# Mutations in a minibinder against an RNA-directed DNA polymerase

The target was an RNA-directed DNA polymerase from Actinomycetota, or possibly one domain of it. Its site was a largely nonpolar surface formed by helices and adjoining loops, bordered by acidic residues. All structures and binding outcomes described here were computed, and none was measured experimentally.

Target sequence: MAFAAGAFVAADVHRCYPSIGPDLVGRTLRRFGCERTDVQDVTAMLEALEEAGVPGLPIGPDPSAVLANAALAGADEVLRAAGVRHLRWVDDIWIFAAGRREAVAALRSLTSWVERQGLSLAPEKTRMLERPEEIAAVITDGRVSLATRRYHRRSDAHALPGVPGPHAVAPAEGGVGPDRRTPCAAGRIG

Starting binder sequence: MEEFEERFKEMTKSFEEMMKEFLELLREKNGGGSSDERIERFERVFKAFKKIFRKLMEYQYNN

Predicted complex (target, then binder):
């Protein structure tokens, strides 16, 4: 059993790629230390597309996913600070909590952070499960689907030695598979 | 490992394709610019993208 949880939440960012505009991209790239002129060149292109009626990041191509993944990296820190385990595939987020109370609190923190970026979670797609067999079924089906995704994030205190800042301890757990680590995060919130 | 550089090459190729589509879309909506100006814009944005993308992927690969 890869993830032991008393409660599970599946959430996703509403209209993620079209909603990530030039301002969010610019702030994101500066947080990662990208040079100002490079940031300006990329954001100017996005601004031109927005003016031409194509807002945000185009859906489908790999570069859009890399930028979206970077823009949402702060979500990983929020969830780690909330003391839950999570998996994130860009805009799709799974939360594994000890119980309903912790799951609700983590979801509220995630919602708040996402809204501060100018984005929103899709409330009609949010699911909360508390029955063990339902959680296990979603994990089993989802692992097959998500194992082929290139932009996978995971919180696992045992798998991330040297992560600075205080993070809640996740349950002891073997890995689901290789995971992309988030930046050490105590100082950066999007 | 060579895996990072292979992924970076794949992302760079994908960005080139995306840029060609973007520039074509902008040309269709705004009329045409000179081909020299479009080439210069493509090259400038492409260079900026490669620097940015490498930094993001290196950060993610090393963390």
């Amino acid at each position: 059993m890869a993830f032991a949880a008393g409660a599970f939440v599946a959430a996703d960012v509403h209209r993620c790629y079209p909603s990530i505009g030039p301002d969010l991209v610019g702030r994101t790239l500066r947080r990662f230390g990208c040079e100002r002129t490079d940031v300006q060149d990329v954001t100017a292109m996005l601004e031109a597309l927005e003016e031409a009626g194509v807002p945000g990041l185009p859906i489908g191509p790999d570069p859009s996913a890399v930028l979206a993944n970077a823009a949402l990296a702060g979500a990983d820190e929020v969830l780690r600070a909330a003391g839950v385990r999570h998996l994130r595939w860009v805009d799709d987020i799974w939360i594994f909590a000890a119980g309903r109370r912790e799951a609700v609190a983590a979801l509220r923190s995630l919602t708040s952070w996402v809204e501060r970026q100018g984005l929103s979670l899709a409330p009609e797609k949010t699911r909360m499960l508390e029955r063990p067999e339902e959680i296990a079924a979603v994990i089993t089906d989802g692992r097959v689907s998500l194992a082929t995704r290139r932009y996978h994030r995971r919180s696992d205190a045992h798998a991330l030695p040297g992560v600075p800042g205080p993070h809640a301890v996740a349950p002891a757990e073997g890995g689901v598979g290789p995971d992309r680590r988030t930046p050490c995060a105590a100082g950066r919130i999007g | 490992m060579e895996e990072f550089e292979e992924r970076f090459k794949e992302m760079t190729k994908s960005f080139e394709e995306m840029m060609k589509e973007f520039l074509e879309l902008l040309r269709e909506k705004n009329g045409g610019g000179s081909s020299d100006e479009r080439i210069e814009r493509f090259e400038r944005v492409f260079k900026a993208f490669k620097k940015i993308f490498r930094k993001l992927m290196e950060y993610q690969y090393n963390n």

The 63-residue binder presented two helices. On helix 1, M11, F15, M18 and F22 lay along the target stretch from P58 to V66. On helix 2, R44 and K51 formed salt bridges with target D41 and D38, while I52 and L56 met the nonpolar patch around target L29. Each variant introduced mutations into the best binder design so far and was compared with it.

## R44E, F53V, Q60K and N63D

This variant scored far below the starting design. Glutamate at binder position 44 replaced the salt bridge to target D41 with a grazing contact between like charges, a plausible penalty. The smaller V53 kept target V66 but lost P63, and binder positions 60 and 63 gave up their marginal contacts.

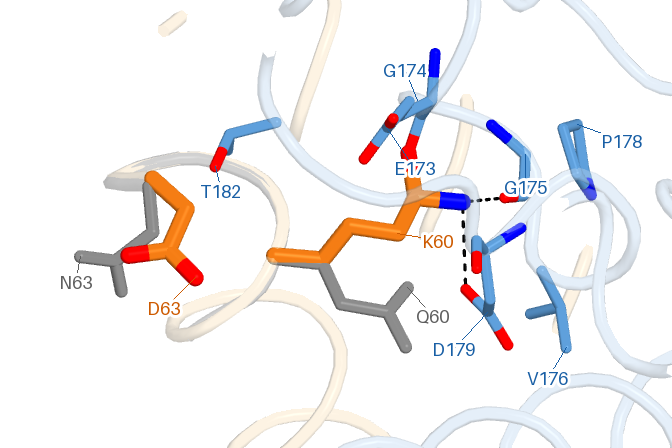
Q60K and N63D near target E173 to V176, with the old binder laid onto the new pose, old side chains in gray, new ones in orange and target residues in blue. Only one of the repeated predictions is pictured each time, with dashes for its possible hydrogen bonds; the text follows the consensus of the predictions, so the two can differ.

## R7A, M11T and F49L

Predicted binding was reduced. Binder M11 had rested against target D62 and V66, whereas the shorter threonine only brushed P63 and V66. Binder position 49 moved from target P63 to V42, and A7 lost a faint contact with target Y151. No single loss clearly explained the result.

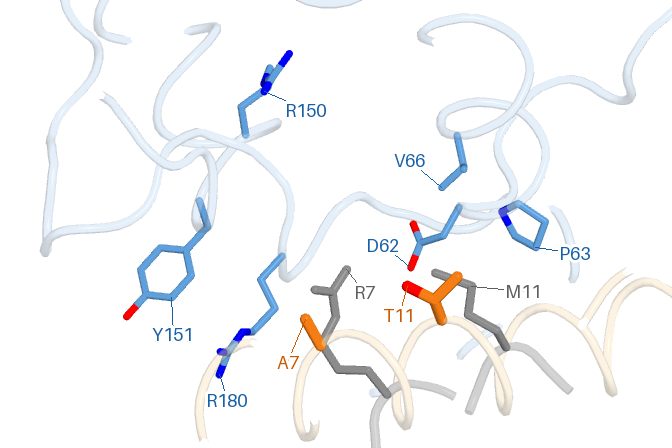
M11T and R7A with target D62, P63, V66 and Y151.

## R7F, R44E, L56Q and Q60L

These mutations greatly reduced predicted binding, and the binder could not be placed reliably. Binder L56 had sat among target L29, F32, V66 and A70, where a polar amide would find few partners. R44E again removed the positive charge facing target D41. The other two positions had been peripheral.

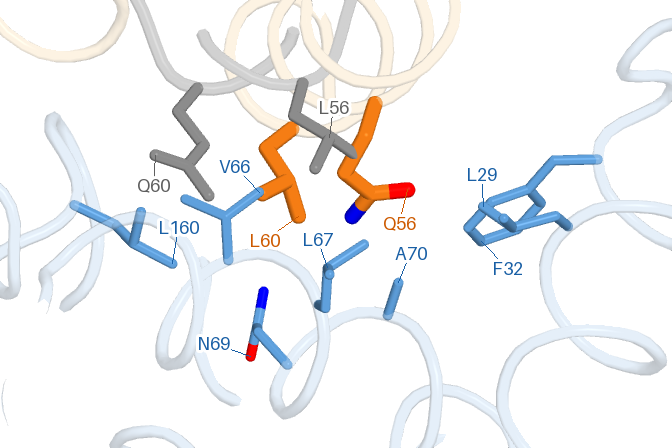
L56Q and Q60L with target L29, F32, V66, N69 and A70.

## E10L, L25V and A48E

The variant fell far below the starting design, with no dependable model of the complex. Binder A48 had lain against target D38, so glutamate probably brought both crowding and repulsion. Binder E10 had made no stable contact, and L25 had only skimmed target L49 and V54.

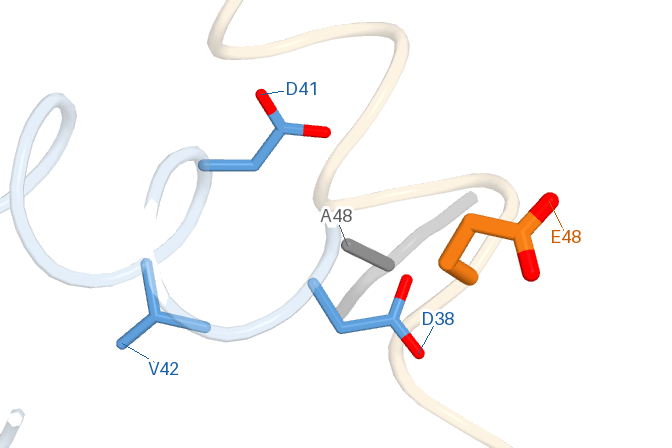
A48E with target D38, D41 and V42.

## R7K, F22L and L56A

Predicted binding dropped sharply, and the binding mode became uncertain. Two nonpolar contacts had been shortened at once: binder F22 against target L49 and P58, and binder L56 in the patch around target F32. Lost packing seemed a likelier cause than the conservative R7K.

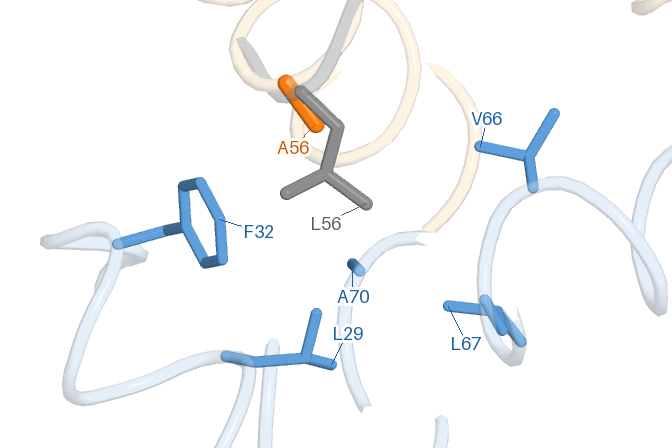
L56A with target L29, F32, V66 and A70, the variant laid onto the earlier design's pose.

## F15Y, A48L, F53W and N63F

This combination scored far below the starting design and gave no trustworthy pose. Binder F15 and F53 had both contacted target P63, and binder A48 had adjoined target D38. Enlarging all three may have overfilled the interface, whereas binder N63 had been at its fringe.

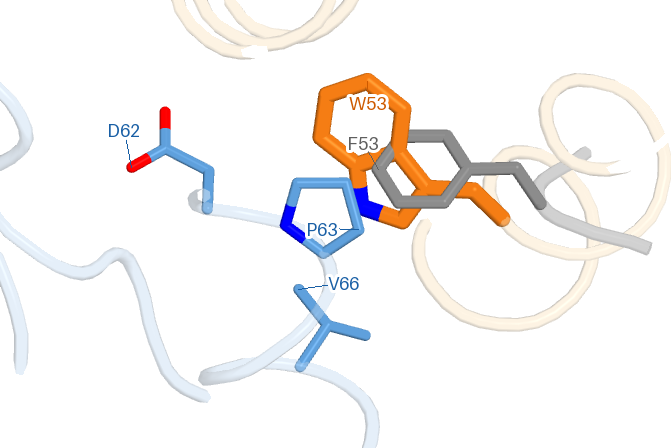
F53W with target D62, P63 and V66.

## M11T and N63Q

Predicted binding was essentially unchanged. Binder T11 again touched target P63 and V66 only lightly, and binder Q63 grazed target C184 instead of R181. As the pose shifted, binder F49 left target P63 for V42 and M45. Methionine thus appeared dispensable at binder position 11.

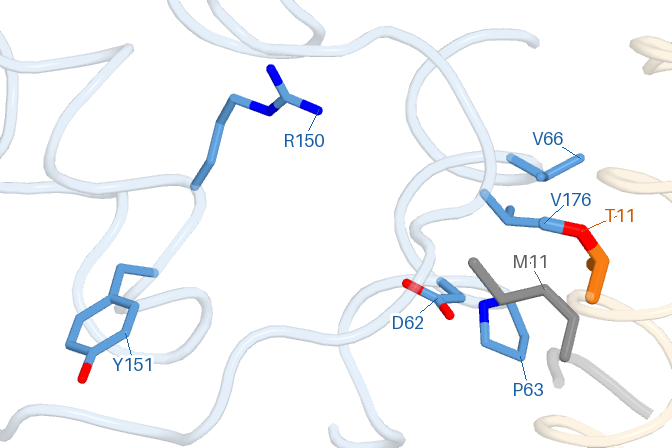
M11T with target D62, P63 and V66.

## E10R, R44N and F49L

The variant scored far below the starting design. Neutral N44 could not form the salt bridge to target D41, suggesting that the positive charge was useful even when no repulsion replaced it. However, binder position 49 also lost its ring and moved from target P63 to V42 and M45. Binder R10 stayed clear of the target.

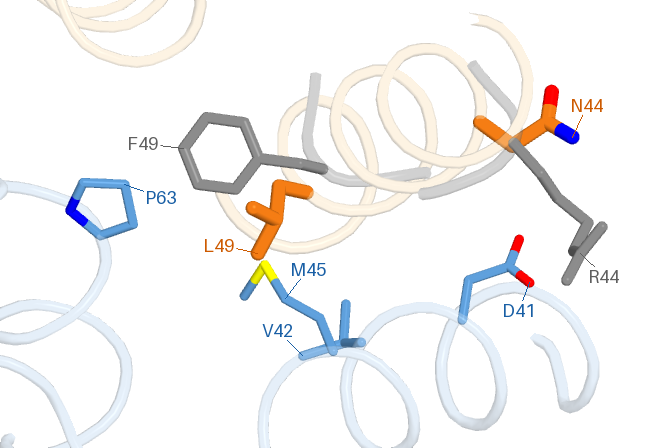
F49L and R44N with target D41, V42, M45 and P63.

## L56D and Y59F

A large reduction in predicted binding followed, without a reliable pose. Aspartate at binder position 56 would carry a charge into the nonpolar patch of target L29, F32 and V66, at a high cost in lost hydration. This seemed more disruptive than removing the hydroxyl from binder Y59 beside target F32.

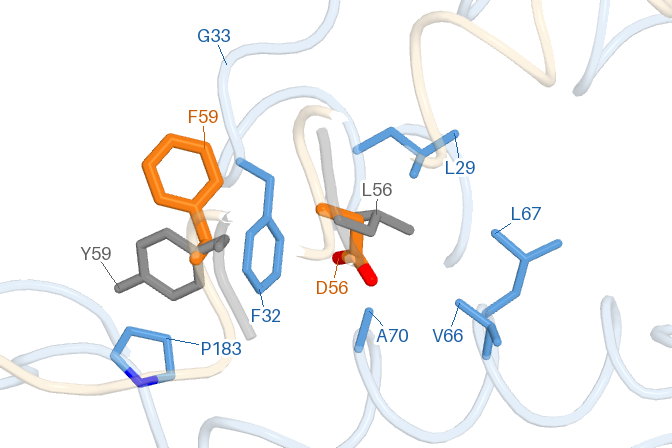
L56D and Y59F with target L29, F32, V66 and A70, the variant laid onto the earlier design's pose.

## F22L, A48I, F49L and Y59P

Predicted binding was greatly reduced, and the binder's placement was unresolved. The mutations removed aromatic rings from contacts with target L49, P58, P63 and F32, and put a branched side chain against target D38. Proline may also have distorted the end of helix 2.

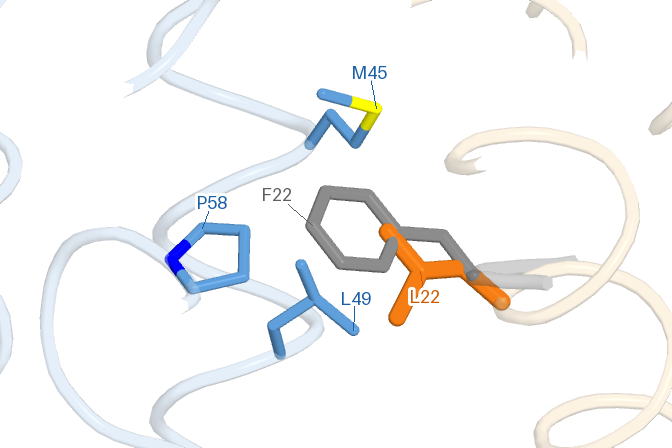
F22L with target M45, L49 and P58, the variant laid onto the earlier design's pose.

## M11T and S14E

This pair scored above the starting design and was carried forward. Binder S14 had barely reached the target, but E14 lay against target G60, P61 and P63 and hydrogen-bonded to the backbone of D62, despite that residue's like charge. Binder T11 now contacted target D62 and P63, and binder F15, M18 and F22 gained target I59. Because M11T had been neutral alongside N63Q, S14E was the likelier source of the gain.

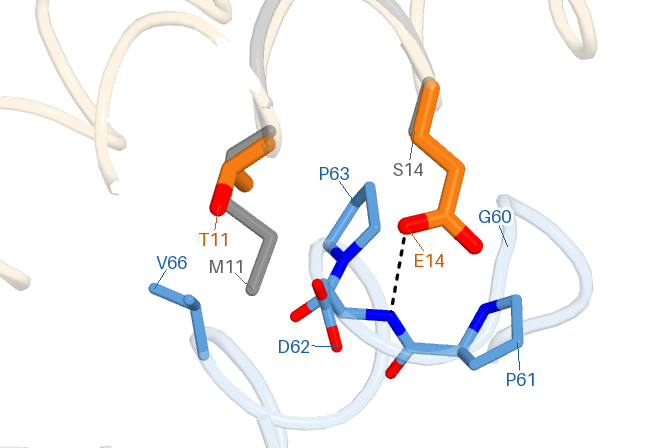
M11T and S14E with target G60, P61, D62 and P63, the old binder laid onto the new pose.

## R7P, F15L, F22L and F49Y

The variant scored far below the best design so far. Binder positions 15, 22 and 49 all lost target I59, and Y49 also lost target M45, keeping only V42. Thinner nonpolar packing was a plausible cause, although proline at binder position 7 could also have disturbed helix 1.

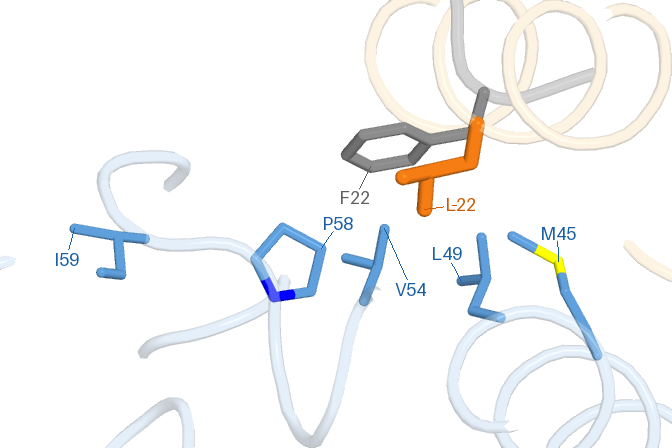
F22L with target M45, L49, P58 and I59.

## F22A, F49L, F53L and Y59W

Predicted binding fell steeply. Binder F22 had spanned target M45, L49, P58 and I59, but alanine reached only L49. Binder L49 kept only target V42, and binder L53 lost target L67. Tryptophan extended binder position 59 from target F32 to A70, A73, L160 and P161, apparently without offsetting these losses.

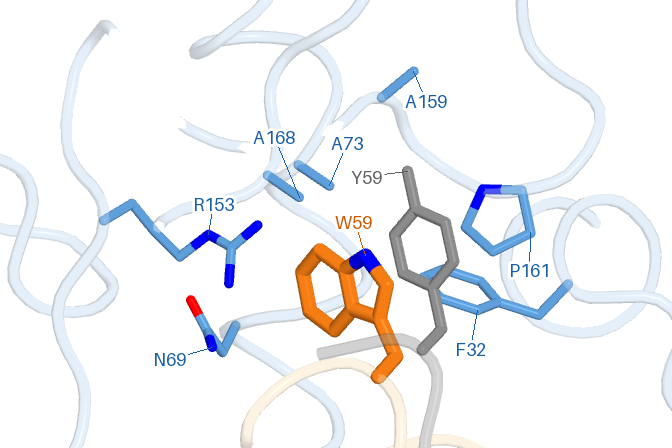
Y59W with target F32, N69, A73 and P161.

## F15W and Y59K

The variant scored far below the best design so far and could not be positioned with confidence. Tryptophan may have been too bulky where binder F15 met target I59 and P63, while lysine at binder position 59 removed the ring that had rested on target F32.

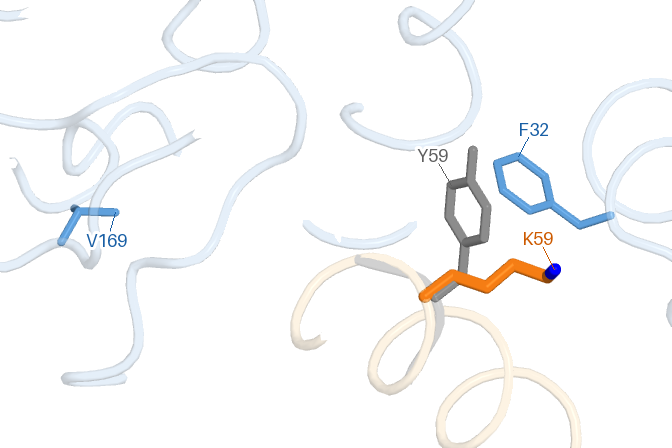
Y59K with target F32 and V169.

## F15L, K51R and Y59W

Predicted binding was improved, and all three mutations were retained. Binder W59 kept target F32 and added N69, A70 and A73, its broad ring covering more of the helix surface. Binder R51 preserved the salt bridge to target D38, though not that to E35, and binder L15 kept target P63 but lost I59. Tryptophan's added packing was a plausible but unisolated cause. The earlier setbacks with F15L and Y59W probably reflected their companion mutations.

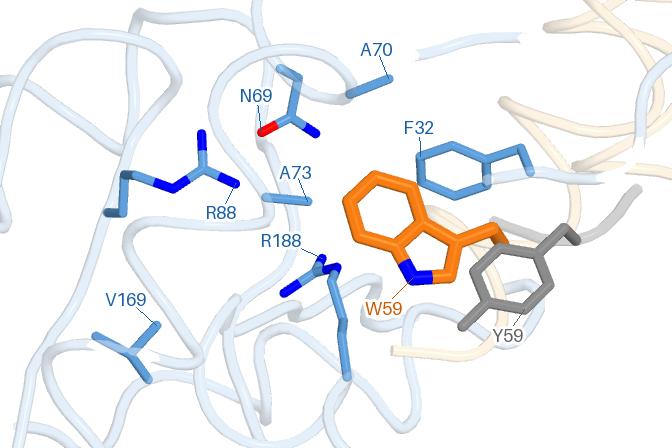
Y59W with target F32, N69, A70 and A73.

## R7Y, L25F and R51T

This variant scored about level with the best design so far and was not adopted. Binder F25 gained packing against target A52 and V54, while T51 gave up the salt bridge to target D38. Binder Y7 only brushed target R154 and R181. Either gain and loss cancelled, or neither mattered much.

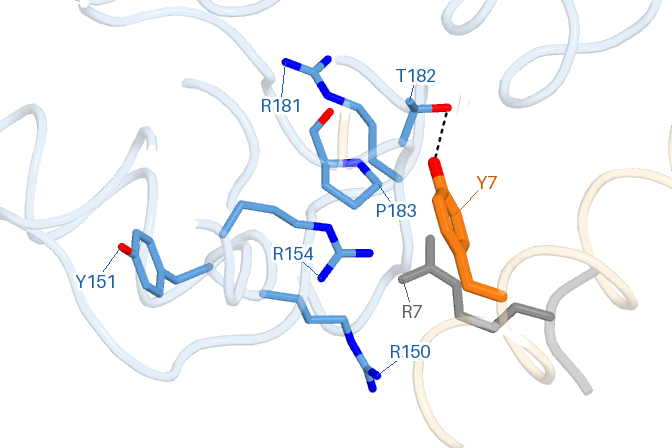
R7Y with target Y151, R154 and R181.

## K13E, E21V, L25I and F53L

These mutations improved predicted binding and were carried forward. Binder L25 had only grazed target V54, whereas I25 settled against both L49 and V54. Binder L53 kept target P63 and V66 but released L67, which binder F49 and L56 took up. Closer nonpolar fit may have helped, but E13 and V21, though they made no stable target contact, could have acted indirectly.

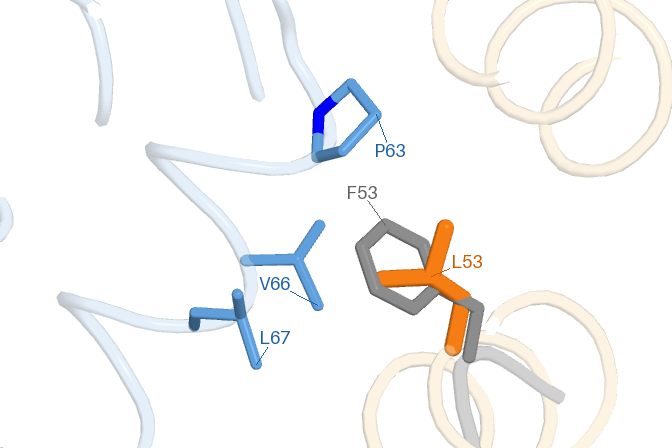
F53L with target P63, V66 and L67.

## F22Y, V45A and L56I

The variant scored below the best design so far. Binder Y22 kept the same partners but brought a hydroxyl into nonpolar surroundings. Binder A45 lost target D41 and scarcely reached M45, while binder I56 lost target L67. Binder W59 also slipped from target N69 and A70, consistent with looser packing along helix 2.

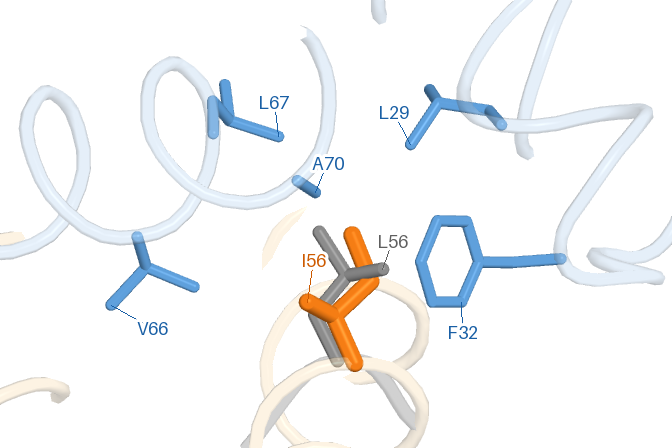
L56I with target L29, F32, V66, L67 and A70.

## The final design and the requirements of the site

The best design overall carried M11T, K13E, S14E, F15L, E21V, L25I, K51R, F53L and Y59W. It scored far above the starting design, and its interface was predicted with confidence.

Final binder sequence: MEEFEERFKETTEELEEMMKVFLEILREKNGGGSSDERIERFERVFKAFKRILRKLMEWQYNN

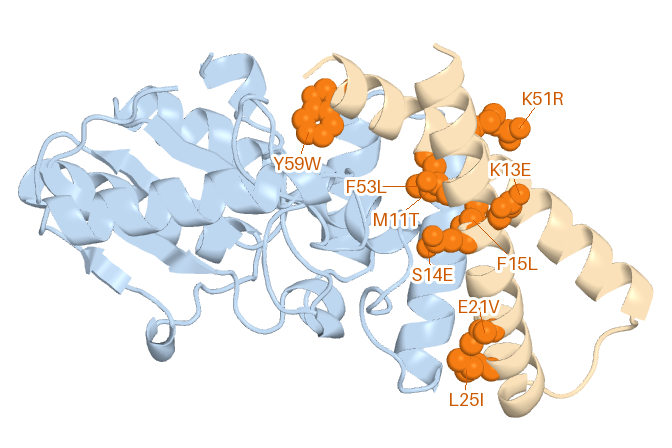
The final complex, with the target in pale blue, the binder in pale orange and side chains differing from the start as orange spheres.

Because mutations were made in groups, preferences at individual positions remained inferences. The predictions favored a nonpolar core, with binder F22 against target M45, L49 and P58, binder F49 against target V42, M45 and L67, and binder L56 against target F32, V66, L67 and A70. Every variant that altered one of these three scored lower. Binder M18 and I52 also sat in this core but were never varied, and leucine sufficed at binder positions 15 and 53 beside target P63.

Around the core, the predictions favored binder E14 hydrogen-bonding to the target D62 backbone, binder I25 against target L49 and V54, and binder W59 across target F32 and A70. At the acidic edge they favored binder R44 opposite target D41 and a small residue at binder position 48, while the salt bridge from binder position 51 seemed less critical. They argued against polar or shortened side chains at binder position 56, loss of the ring at 22 or 49, loss of the positive charge at 44, bulk or negative charge at 48, and larger rings at 15 and 53.